Tuning an antibody Fv against a DUF2203 family protein

An arginine on a strand of the target, a DUF2203 family protein from Acidimicrobiales, meets both chains of the starting Fv, forming salt bridges with VL and a hydrogen bond to the VH backbone. All structures and changes in binding described here come from computation, not experiment.

Target: MDSIGDIENVGMIEARHAKVTSTDKTTNLDVPVTGDLTLDEMEAVLLDSAIELGLYFSRITVLGTKQYPGNRHWHLKQGPGQRGCLDVTYWPAGPLMWISMRNYEPAWVHAYGSRLGSELKRRFA

Starting design: VH: QVQLVQSGAEVKKPGASVKVSCKASGYTFSFYDINWVRQAPGQGLEWIGVIWFVQGIIWLDQKFKDRVTITVDKSTSTAYMELSSLRSEDTAVYYCARRDQIMGALRYWGQGTLVTVSS VL: EIVLTQSPATLSLSPGERATLSCRASESVDDRDERLLNWFQQKPGQPPKLLIHAADNLESGVPSRFSGSGSGTDFTLTISSLEPEDFAVYFCQQQDDFTTTFGGGTKVEIK

Numbering is sequential along each chain and follows no antibody scheme. Binder residues carry VH or VL; unprefixed residues, like that arginine, R59, are the target's. Each round edits the incumbent, the best design so far.

Round 1 makes VH W52L+M103T. In CDR-H2, VH W52 rests against S58, while VH M103 in CDR-H3 only grazes R59. The pair outperforms the start in silico and becomes the incumbent. The leucine has no lasting target contact, but the threonine's backbone hydrogen-bonds to R59. That bond may outweigh the lost packing, though neither edit can be credited alone.

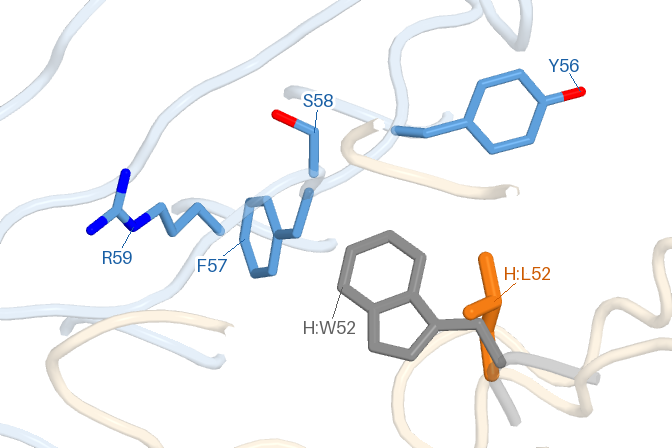
VH W52L beside Y56, F57, S58 and R59, with the old side chain gray, the new one orange and target residues blue. Each close-up shows one of several predicted models, with close polar atoms joined by dashes; the discussion ignores those that don't recur across predictions.

Round 2 tries VH Q101H, where the CDR-H3 glutamine brushes I60 and T61. Predicted affinity is lower, so the glutamine stays. The histidine only skims I60, the pose moves, and F57 loses its packing with VH V54 and its backbone hydrogen bond with VH Q55. The cost seems to arise in the neighbouring loop.

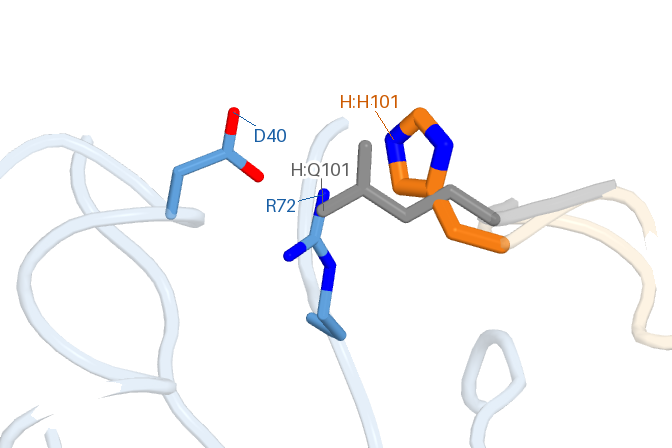
VH Q101H with D40 and R72, the old binder superposed on the new pose.

In round 3, VL F98L replaces a CDR-L3 ring that lies against Y56, S58, K77, G79 and P80. The predicted effect is neutral, and the incumbent stands. Leucine still reaches Y56, G79 and P80, although VH Q55 comes off F57 and VL D97 loses its salt bridge to K77. A smaller hydrophobe apparently serves about as well as the ring.

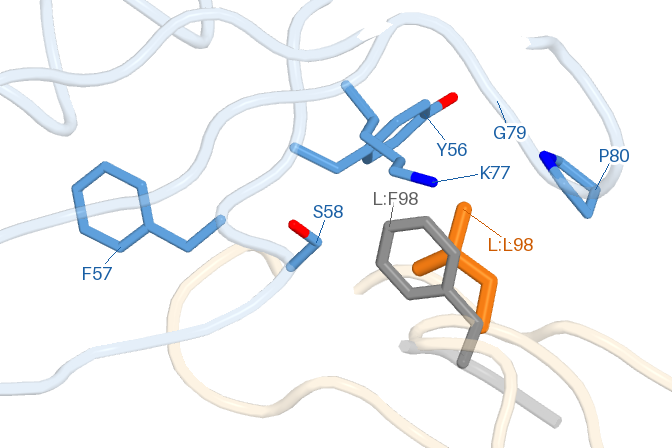
VL F98L among Y56, S58, K77, G79 and P80.

Round 4 turns to CDR-L1 with VL R32P. This arginine forms salt bridges with D87 and E105 and leans on C85 and R102, despite the latter's like charge. The variant is a poorer predicted binder and is dropped. Proline meets only Y104, in a shifted pose. The charge pairing is probably worth more than any relief from repulsion by R102.

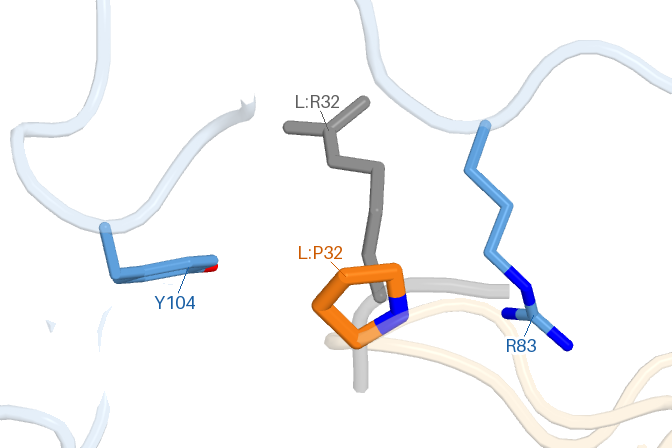
VL R32P with R83 and Y104, the old binder superposed on the new pose.

Round 5, VL D31E, lengthens an acid that pairs with K77. Predicted affinity is essentially unchanged, and the edit is not kept. Glutamate makes the same salt bridge, while VH Q55 loses its packing on F57. The flexible lysine can presumably accommodate either length.

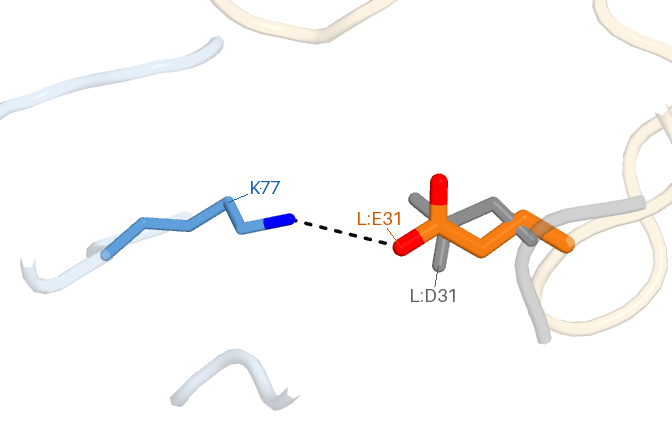
VL D31E next to K77.

Round 6 tests VL F98Q, putting an amide where the ring covers Y56, S58, K77, G79 and P80. It underperforms badly in silico and is discarded. The complex can no longer be modelled with confidence, so there are no new contacts to read. Since leucine is tolerated, polarity is a likelier problem than size.

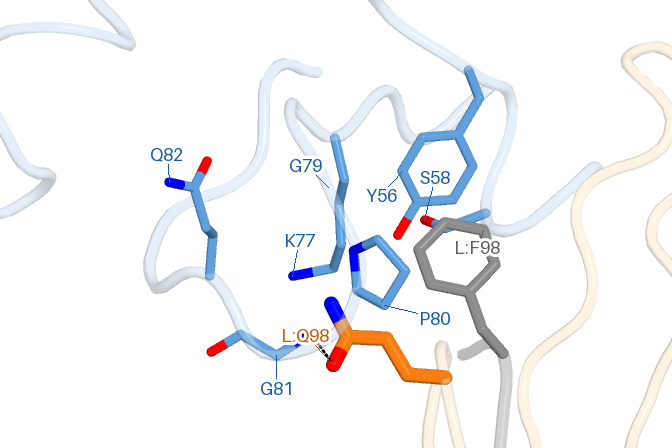
VL F98Q with Y56, S58, K77, G79 and P80.

Round 7 replaces the same ring, on the same patch, through VL F98P. The predicted effect is positive, giving a new incumbent. Proline itself touches only Y56, and the salt bridge from VL D97 to K77 goes. Elsewhere, however, VH F31 gains D40, VH L52 gains Y56, and VL R32 hydrogen-bonds to H75. Proline restricts the backbone, so it may keep a nonpolar contact on Y56 while shaping CDR-L3 to seat the whole Fv better.

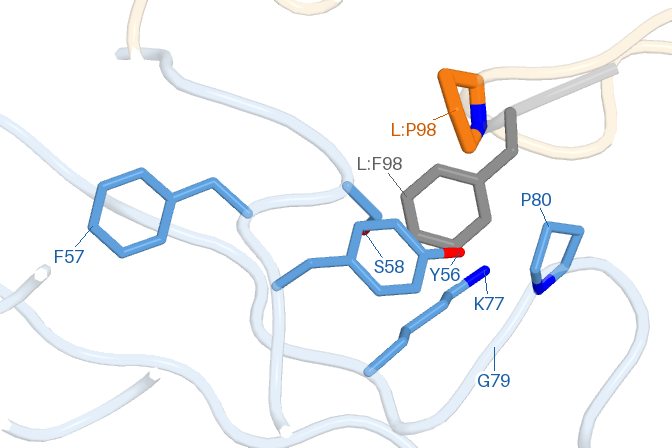
VL F98P among Y56, S58, K77, G79 and P80.

Round 8 makes VH I102S. In the incumbent, the isoleucine lies against V62 and its backbone hydrogen-bonds to T61. Predicted affinity is lower, and isoleucine is retained. Serine has only glancing contact with R59 and T61, and VH F31 leaves D40. Hydrophobic bulk on V62 probably helps hold this stretch of backbone against the target.

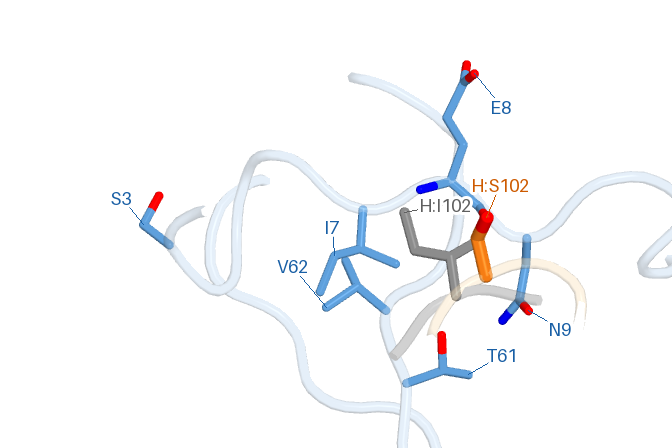
VH I102S with I7, E8, N9, T61 and V62.

Round 9 brings VL D96Y, at a CDR-L3 aspartate that hydrogen-bonds to the backbone of G81. The result is a much poorer predicted binder, and the incumbent holds. No reliable pose emerges. A bulky phenol is plausibly a poor substitute for a short carboxylate held close to a loop backbone.

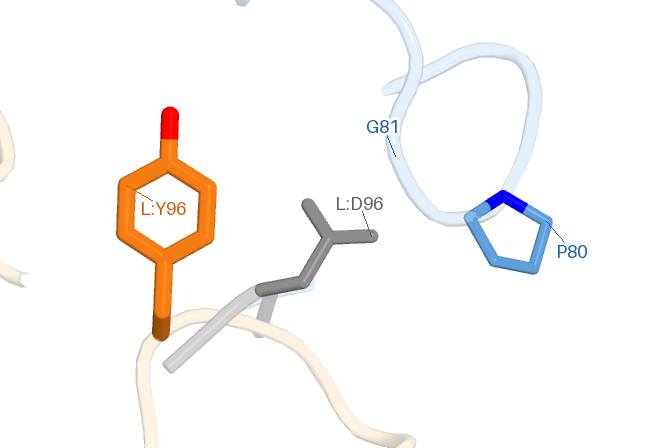
VL D96Y near P80 and G81.

Round 10, VL D96K, reverses the charge of that same partner of G81. The predicted effect is strongly negative, so aspartate remains. Again the binder cannot be placed with confidence. Tyrosine and lysine are both larger and both lack the carboxylate, which suggests that the fit to G81 matters, without separating size from charge.

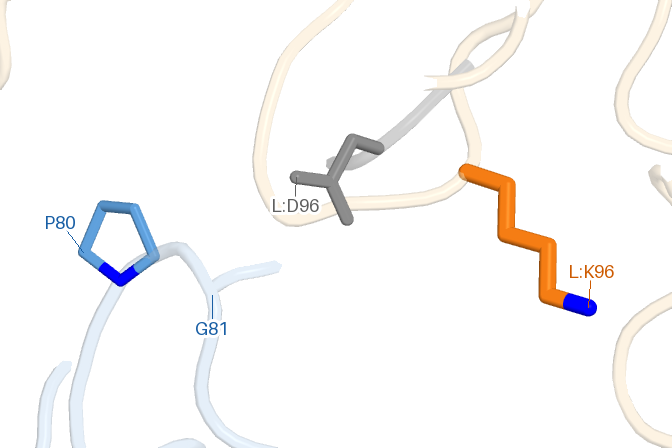
VL D96K near P80 and G81.

Round 11 tries VH Q101L, at a glutamine whose backbone now hydrogen-bonds to T61. This variant underperforms in silico and is set aside. Leucine packs against I60 and bonds to it backbone to backbone, but the pose shifts, parting VH F31 from D40, VH V54 from F57 and VH I102 from V62. As with histidine, replacing the glutamine appears to cost contacts elsewhere.

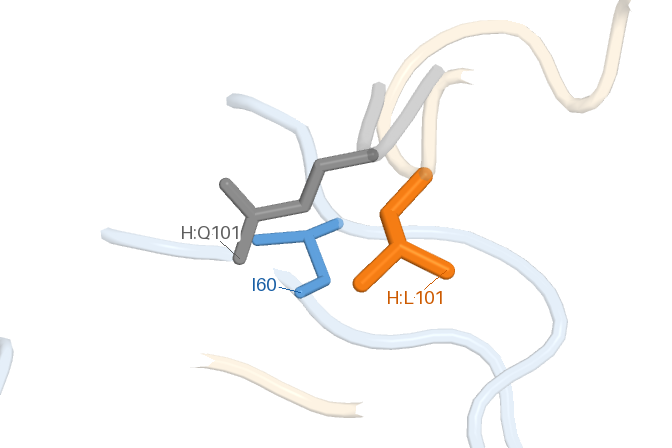
VH Q101L with I60, the old binder superposed on the new pose.

In round 12, VL D97P replaces an aspartate that sits against S58 and forms a salt bridge with R59. Predicted affinity is far lower, and the edit is rejected. There is no trustworthy pose to inspect. The lost charge pair may be responsible, as may the strain of a proline directly before VL P98.

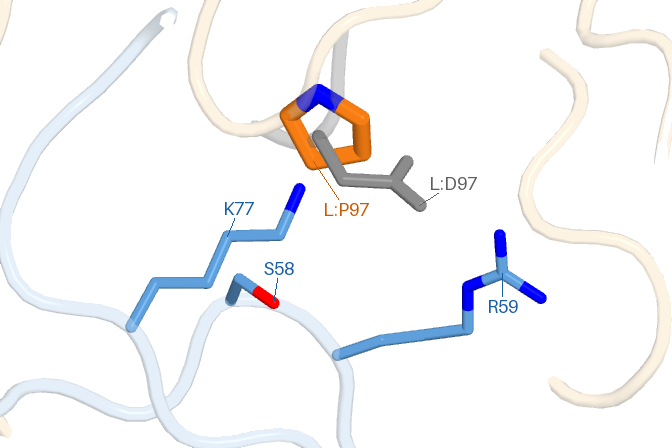
VL D97P with S58, R59 and K77, the variant superposed on the earlier design's pose.

Round 13 moves to CDR-H1 with VH F31R, where the phenylalanine rests on D40. The variant is a better predicted binder and takes over as incumbent. Arginine forms a salt bridge with E43, though it also comes near the like charge of R72. A cation seems to suit this acidic stretch of helix better than an aromatic ring does.

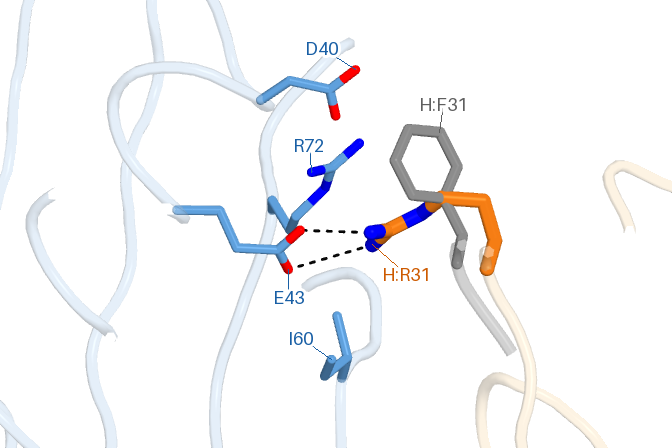
VH F31R among D40, E43, I60 and R72.

Round 14 makes VH F53L, at a CDR-H2 position with no persistent target contact. It outperforms the incumbent in silico and is carried forward. Leucine has no steady contact either, but the pose shifts and VH R99 is no longer close to the like charge of R59. Reduced repulsion could contribute; direct contacts do not explain the gain.

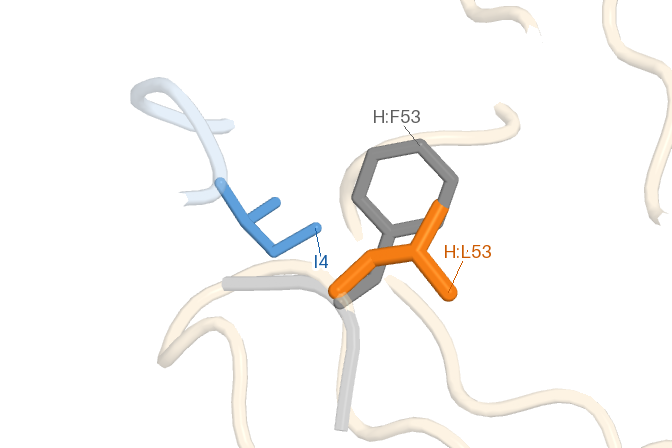
VH F53L with I4, the old binder superposed on the new pose.

Round 15, VL D30N, neutralizes a CDR-L1 aspartate whose backbone hydrogen-bonds to R83. Predicted affinity stays about level, and the incumbent is kept. The pose moves and the asparagine finds no stable partner, suggesting that neither the charge nor that bond is essential.

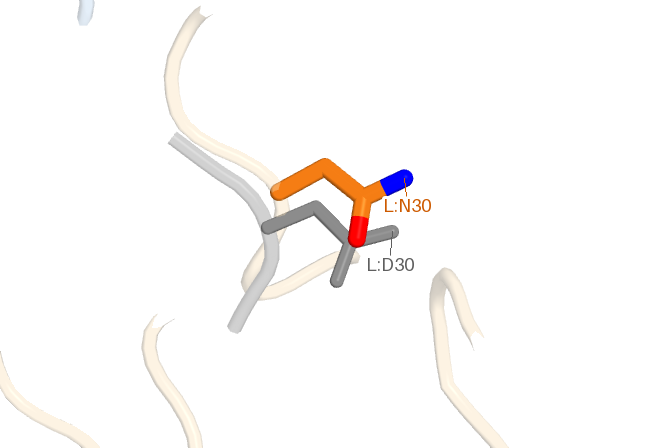
VL D30N, with no target residue near enough to draw.

The best design overall comes from round 14 and carries VH F31R+W52L+F53L+M103T with VL F98P. It is a far better predicted binder than the start, and its interface is modelled with confidence.

Final design: VH: QVQLVQSGAEVKKPGASVKVSCKASGYTFSRYDINWVRQAPGQGLEWIGVILLVQGIIWLDQKFKDRVTITVDKSTSTAYMELSSLRSEDTAVYYCARRDQITGALRYWGQGTLVTVSS VL: EIVLTQSPATLSLSPGERATLSCRASESVDDRDERLLNWFQQKPGQPPKLLIHAADNLESGVPSRFSGSGSGTDFTLTISSLEPEDFAVYFCQQQDDPTTTFGGGTKVEIK

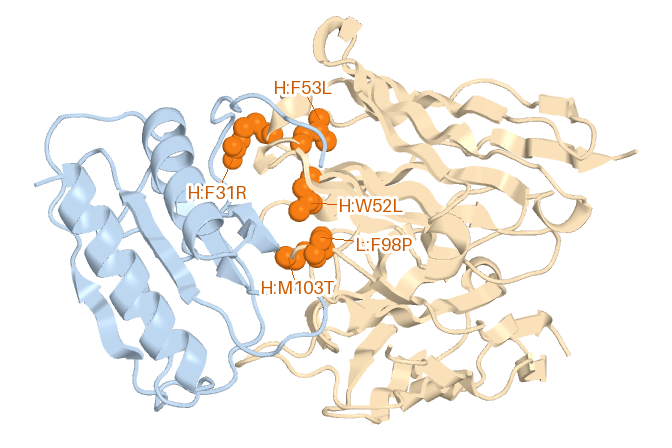
The whole final complex, with the target pale blue, the binder pale orange and side chains that differ from the start as orange spheres.

The predictions favor a binder that follows the target strand from Y56 to T61 and matches the charges around it. In CDR-H3, the backbone of VH residues 101 to 103 bonds to T61 and R59, with glutamine preferred at VH 101 and a hydrophobe at VH 102 to cover V62. CDR-L3 does best with aspartate at VL 96 for the G81 backbone, aspartate at VL 97 for R59, and a nonpolar residue at VL 98 against Y56, proline being the best tried. On the flanks, they favor arginine at VH 31 for E43 and at VL 32 for D87 and E105, while either acid serves at VL 31 for K77. The aromatics at VH 52 and 53 can give way to leucine.

They disfavor serine at VH 102, glutamine at VL 98, large replacements at VL 96, and proline in place of the salt-bridging VL R32 or VL D97. They also argue against edits like VH Q101L, which gain local contacts while pulling other loops off the target.